# A helical minibinder against a bacterial DNA alkylation repair enzyme

The target is a bacterial DNA alkylation repair enzyme, or possibly one domain of it.

Target sequence: MKDRVSLDMNWRVQEILAKAFDTFCKEQGYEKSLPVIREWLDSDNANVVRAVTEGLRIWTSRPFFKENPCLAIEWLSRHRGHESEYVRKSVGNALKDISKKHKESVAEELKKWDLSDPLVLFTYKYASKHPDKDIKKQ

Starting binder: QLTLYEAFEAFLVGLMFHGRTLTPDEIAELARAFLEEFGLDPDDPGRFDPDDLEDAFRAFFERWLAR

All structures and binding outcomes described here are computed predictions, and none has been measured.

## The target surface around I16 and A20

The first candidate, E9→L + D25→N, ranks about level with the starting binder, which remains the baseline. On binder helix 1, E9 lies against target I16, K19 and A20 and hydrogen-bonds to T23, whereas leucine keeps only K19 and A20. On helix 2, N25 preserves the hydrogen bond to target S43 and adds one to D44. Either neither acidic group matters much, or the changes offset each other.

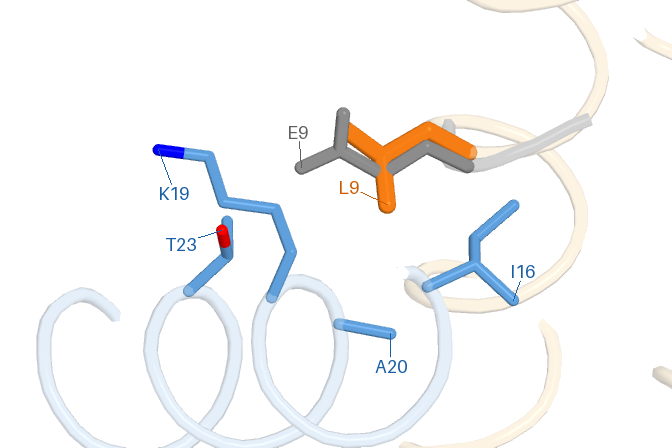
E9→L beside target I16, K19, A20 and T23, with the old side chain gray, the new one orange and target residues blue. These views use one predicted model apiece and draw its polar contacts as dashes; the text counts only contacts that most of the models share.

E9→R + F17→M gives a large predicted loss. The complex cannot be modelled with confidence, so the new contacts are unknown. Arginine may be repelled by target K19, while methionine lacks the flat ring that F17, also on helix 1, lays against target F24, E27 and Q28.

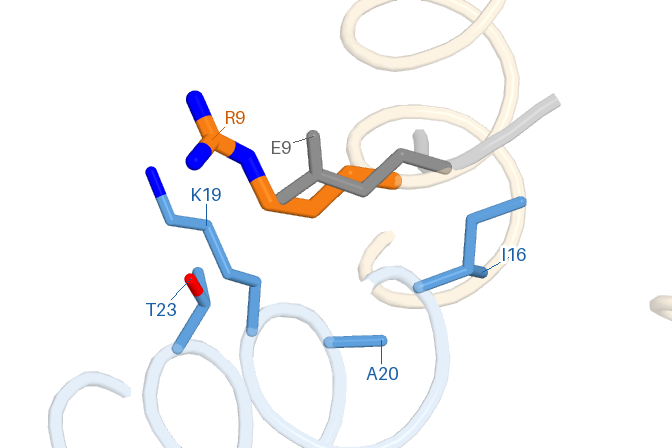
E9→R with target I16, K19, A20 and T23.

With E9→S + F17→Y, the binder is expected to be much weaker. The short serine only grazes target I16, K19 and A20, and the hydrogen bond to T23 disappears. Tyrosine holds on to target F24 but leaves E27 and Q28. Both positions cover less of the target, and either could be responsible.

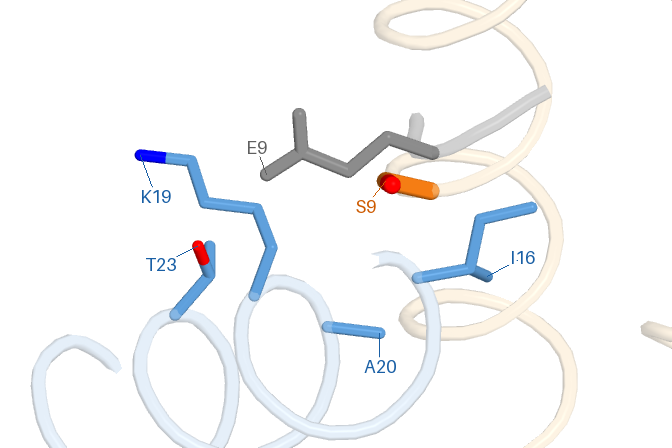
E9→S near target I16, K19, A20 and T23.

L12→E + L35→F ranks far lower. No reliable binding arrangement emerges. In the baseline, binder L12 rests on target A20, and L35 on helix 2 fits against target M9, R12 and V13. Burying a charge against alanine is probably costly, and a rigid ring may crowd the other site.

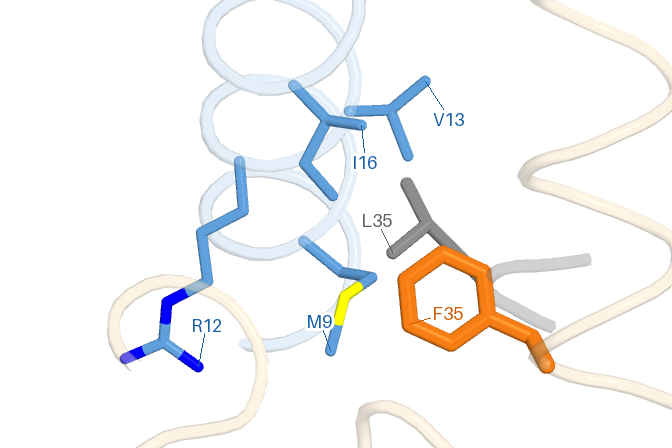
L35→F among target M9, R12, V13 and I16.

M16→L + L40→N leaves predicted binding essentially unchanged. Binder M16 reaches from helix 1 to target A20, F21, F24 and W40, but the shorter leucine retains only F24. In the binder's loop, N40 loses the backbone hydrogen bond that L40 makes with target R12. Binder L35 picks up target I16 as Y5 releases it. The contacts do not explain why so much can be shed without penalty, and the baseline stays.

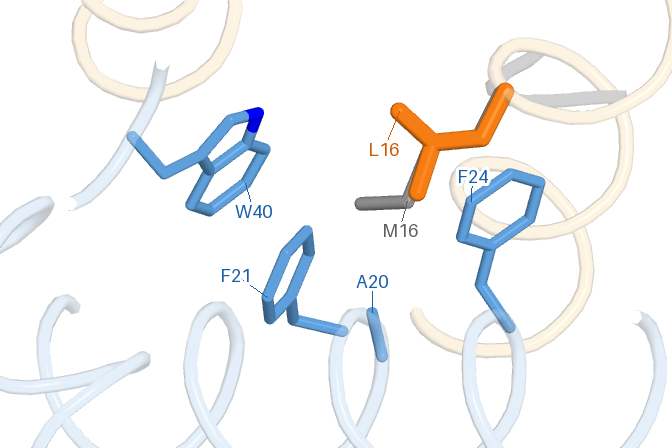
M16→L facing target A20, F21, F24 and W40.

## Target R12 and the patch around N47

Y5→D + D52→E brings a predicted gain and becomes the baseline. Near the start of helix 1, Y5 packs against target I16. Aspartate keeps that contact and adds a salt bridge to target R12. Elsewhere, binder F34 and L35 settle onto I16, while F8 leaves it and M16 loses target A20 and W40. Position 52, on helix 3, has no persistent target contact in either form, so the new charge pair is the likelier cause, although it is not tested alone.

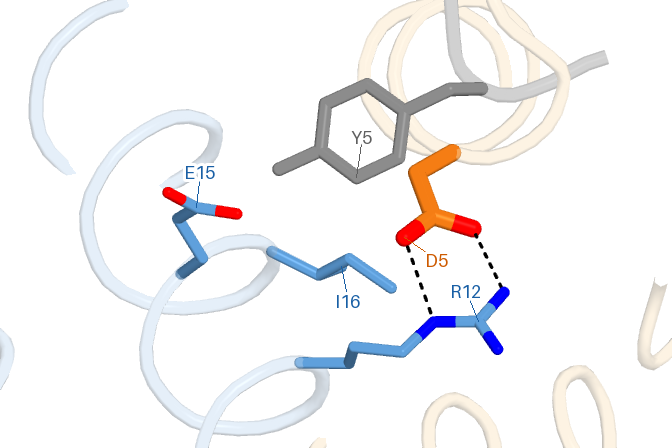
Y5→D with target R12, E15 and I16.

F8→M + A28→Y is expected to be a stronger binder than that baseline, and both substitutions are carried forward. On helix 1, flexible methionine packs against target I16, which F8 now only brushes. On helix 2, A28 touches just target L17, whereas tyrosine spans V13, L17, N45 and N47 and hydrogen-bonds to N47. A ring with a polar tip plausibly suits this mix of aliphatic and amide side chains. Binder M16 also recovers target A20 and W40, and D5 packs against R12, though F34 and L35 leave I16. The two substitutions share the credit.

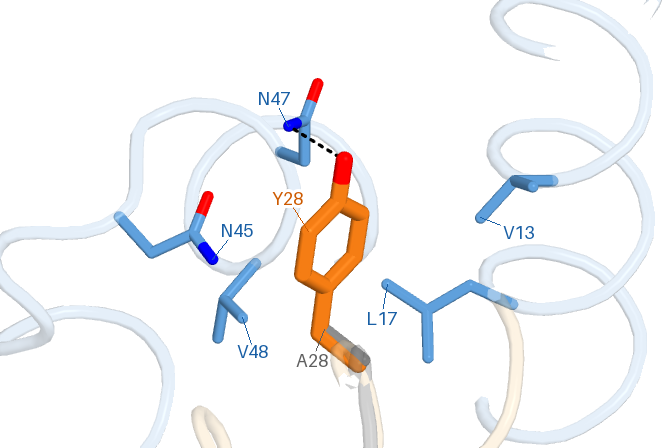
A28→Y against target V13, L17, N45, N47 and V48.

## Target W40 and the flanks of the interface

A large predicted loss follows V13→F + P24→A. Binder V13, on helix 1, sits on target A20 and T23, while the bulkier phenylalanine lies over T23, F24 and E27. On helix 2, P24 nestles against target E39, W40 and V48, of which alanine keeps only W40. Binder L12 also loses target A20, and I27 loses W40, suggesting that the close fit of both helices is disturbed.

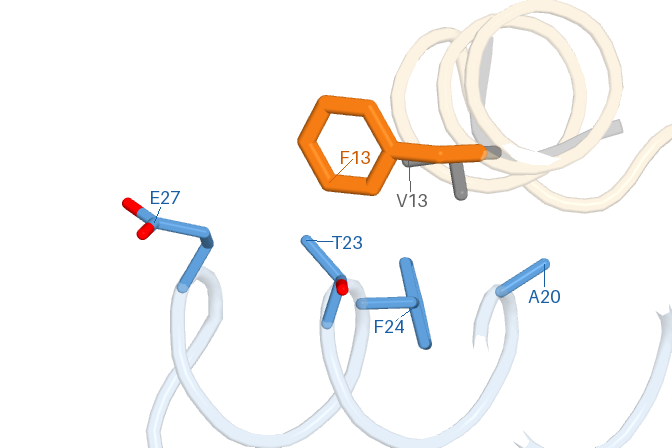
V13→F beside target A20, T23, F24 and E27.

L4→K + A56→R ranks lower than the baseline. Binder L4, at the start of helix 1, just skims target R12, and lysine makes no lasting contact. Position 56 on helix 3 has none before or after. Neighbouring binder D5 stops packing against R12, so added positive charge may unsettle that pairing, but the contacts offer little firm explanation.

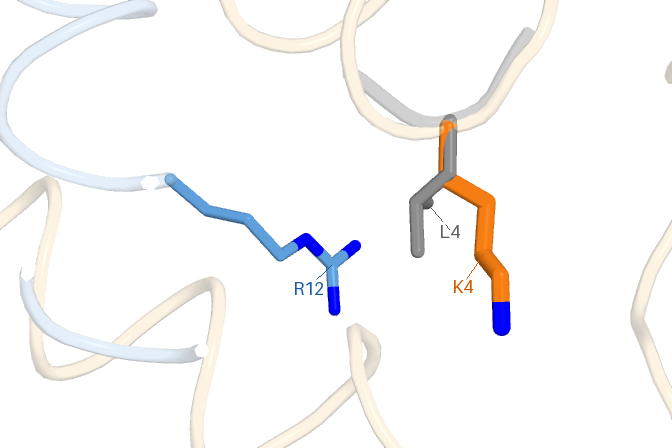
L4→K near target R12.

For E9→Q + L35→V, the prediction is neither a gain nor a loss. Glutamine lies against target I16 and K19 just as glutamate does in this baseline, further evidence that position 9 can do without its charge. The smaller valine keeps target M9 and V13 but loses R12, and binder E36 comes to rest on M9.

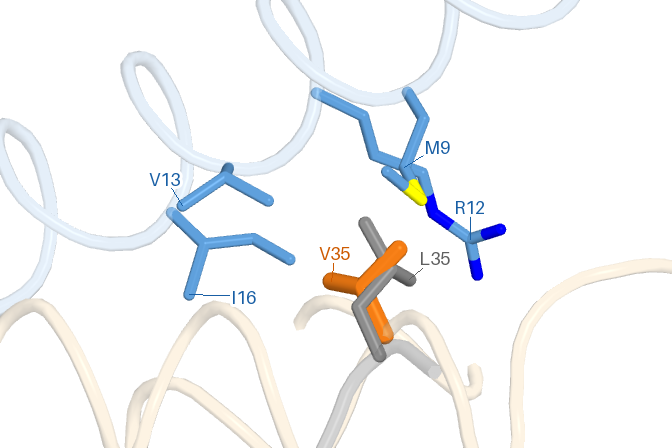
L35→V with target M9, R12, V13 and I16.

Y28→H + A31→L ranks about the same as the baseline and is not adopted. Histidine, another polar ring, covers the same target residues as tyrosine and hydrogen-bonds to both N45 and N47. A turn further along helix 2, A31 hardly reaches target V13, whereas leucine packs against V13, I16 and L17. Binder D5 meanwhile loses its packing on target R12. Extra contacts evidently need not add up to a better prediction.

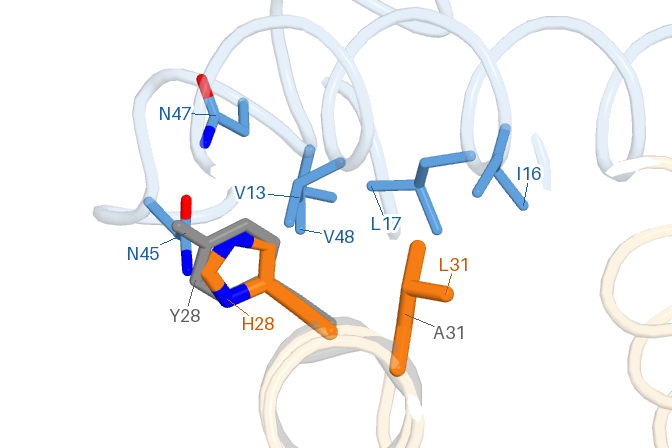
Y28→H + A31→L among target V13, I16, L17, N45, N47 and V48.

D5→M + P24→N is expected to be a much weaker binder. Methionine still touches target I16 but cannot form the salt bridge to R12. Asparagine keeps target W40 and V48 and loses E39, putting a polar amide where proline offers a compact nonpolar ring. Binder E9 regains target A20 and its hydrogen bond to T23, which does not make up the difference. Either substitution could account for the drop.

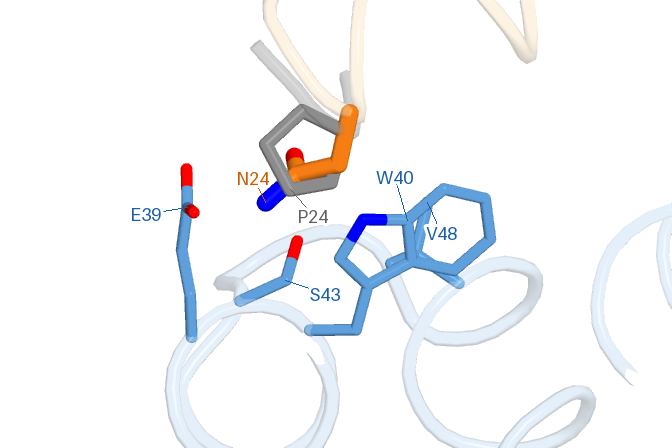
P24→N beside target E39, W40, S43 and V48.

## Helix 2 and its neighbours on helix 1

The candidate L35→R + E36→S shows a predicted loss. Arginine keeps target V13, gives up M9 and brings a positive charge close to target R12. Serine loses the faint contact of E36 with M9, and binder D5 no longer packs against R12. Since valine is tolerated at position 35, charge repulsion and lost nonpolar cover are reasonable suspects.

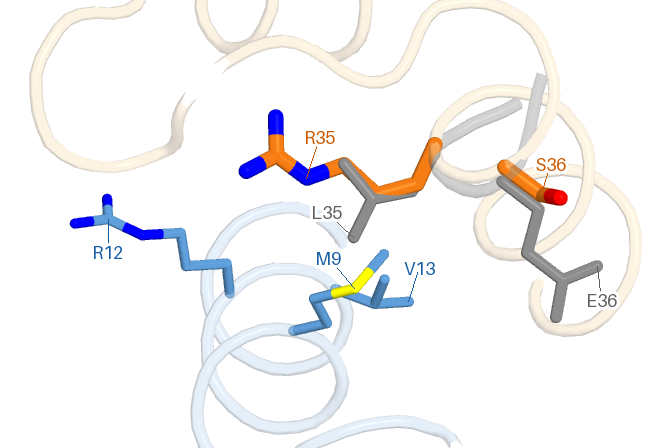
L35→R + E36→S with target M9, R12 and V13.

D25→Q + Y28→M falls far down the ranking. Glutamine hydrogen-bonds to target N45 instead of S43. Methionine touches only target L17, as the original alanine does, giving up V13, N45 and N47 along with the hydrogen bond. Set beside the histidine result, this points to the value of a polar ring at position 28, though Q25 may contribute.

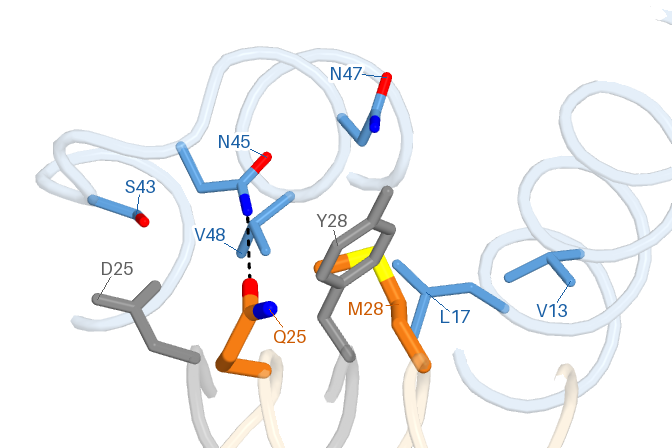
D25→Q + Y28→M near target V13, L17, S43, N45, N47 and V48.

F17→Y + I27→V is expected to bind more weakly. Tyrosine stays on target F24 and hydrogen-bonds to the backbone of Q28, but again loses the packing on E27 and Q28. On helix 2, valine still meets target W40, as isoleucine does. Both candidates carrying Y17 rank lower, which suggests that the hydroxyl shifts the ring from a better position, although neither isolates it.

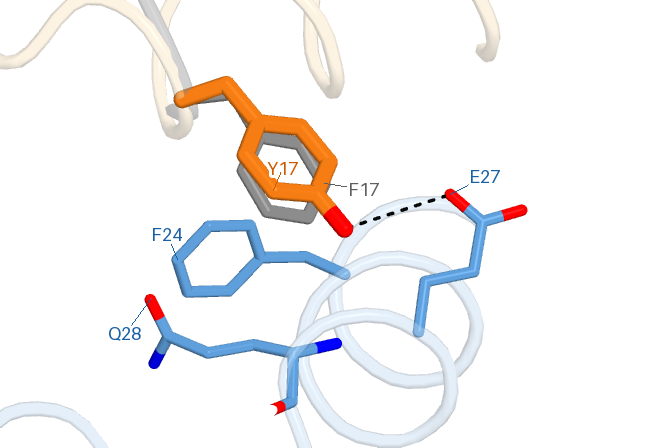
F17→Y against target F24, E27 and Q28.

L4→I + D25→E makes no appreciable difference to predicted binding. Isoleucine drops the marginal contact with target R12, so that touch seems dispensable. Glutamate, although longer than aspartate, preserves the hydrogen bond to target S43, consistent with some freedom of length beside this target loop.

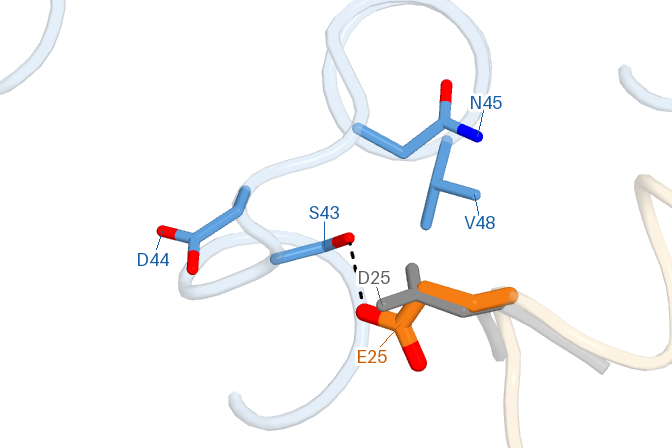
D25→E with target S43, D44, N45 and V48.

From P24→T + G39→D comes a large predicted loss. Threonine touches target E39, W40 and V48 as proline does, but lacks its backbone rigidity. At the end of binder helix 2, G39 hydrogen-bonds through its backbone to target R12, and aspartate makes no sustained contact despite its complementary charge. Glycine may permit a backbone shape that aspartate adopts poorly. Binder L35 also loses target M9, while Y28 gains a hydrogen bond to N10.

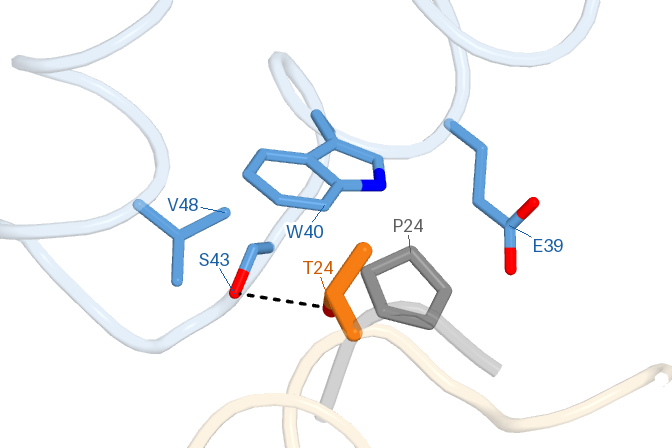
P24→T beside target E39, W40, S43 and V48.

L4→D + D25→N ranks much lower. Like leucine, D4 only grazes target R12, forming no salt bridge. N25 hydrogen-bonds to target S43 and D44, and binder I27 loses target W40. Because N25 is tolerated in the first candidate, suspicion falls on D4, which may repel adjacent binder D5 or disturb local folding. The contacts alone do not explain a drop this large.

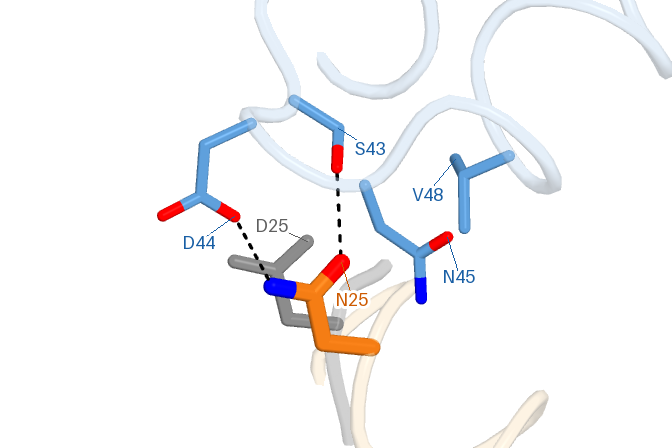
D25→N near target S43, D44, N45 and V48.

D25→N + L35→V is expected to bind about as well as the baseline. Asparagine maintains the hydrogen bond to target S43, and valine here keeps target M9, R12 and V13. That N25 is tolerated on this baseline too strengthens the case against D4 in the preceding candidate.

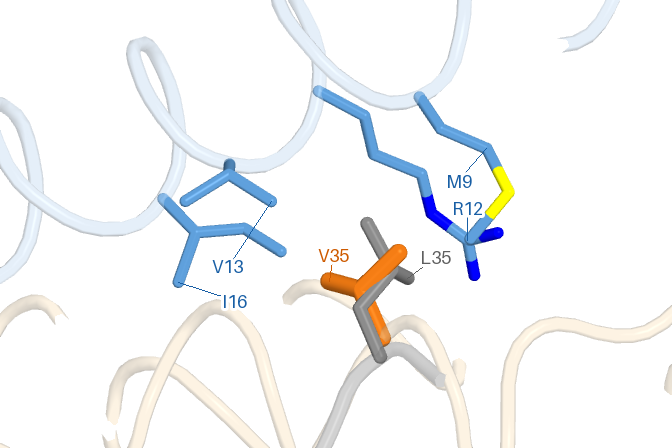
L35→V facing target M9, R12, V13 and I16.

## The whole interface

The best design overall carries Y5→D + F8→M + A28→Y + D52→E. It ranks higher than the starting binder, and its interface is predicted with confidence.

Final binder: QLTLDEAMEAFLVGLMFHGRTLTPDEIYELARAFLEEFGLDPDDPGRFDPDELEDAFRAFFERWLAR

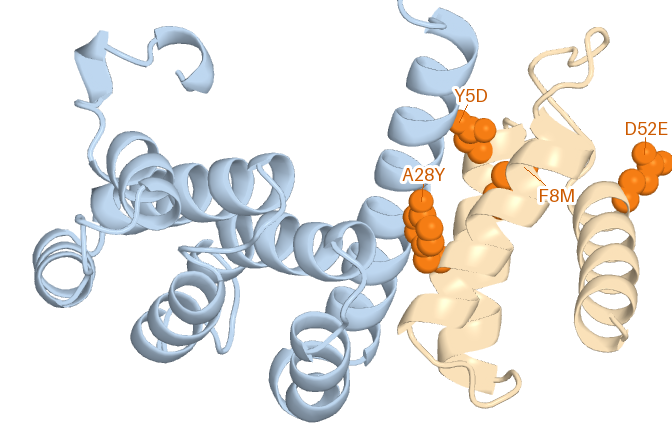
The final complex, with the target pale blue, the binder pale orange and side chains that differ from the start shown as orange spheres.

Although every substitution is tested with a partner, the predictions favor a consistent pattern. At one end, target R12 is best met by an acid at binder position 5 and by the backbone of G39. Binder position 35 suits a modest aliphatic side chain, leucine or valine, against target M9 and V13. Position 28 suits a polar ring, tyrosine or histidine, that covers target V13 and L17 and hydrogen-bonds to N47.

Along helix 1, the favored surface is largely nonpolar, with M8 on target I16, L12 and a compact V13 on A20, methionine or leucine at 16 on F24, and F17 across F24, E27 and Q28. Helix 2 brings P24 and I27 against target W40, and every candidate that replaces the proline ranks far lower. There is more latitude at position 9, which accepts glutamate, glutamine or leucine, and at position 25, where aspartate, asparagine or glutamate can hydrogen-bond to target S43.

The predictions argue against positive charge at binder positions 9 and 35, near target K19 and R12, and against charge of either sign at position 4. They also discourage an acid at 12 or 39, serine at 9, bulky rings at 13 or 35, methionine at 28, and replacing F17.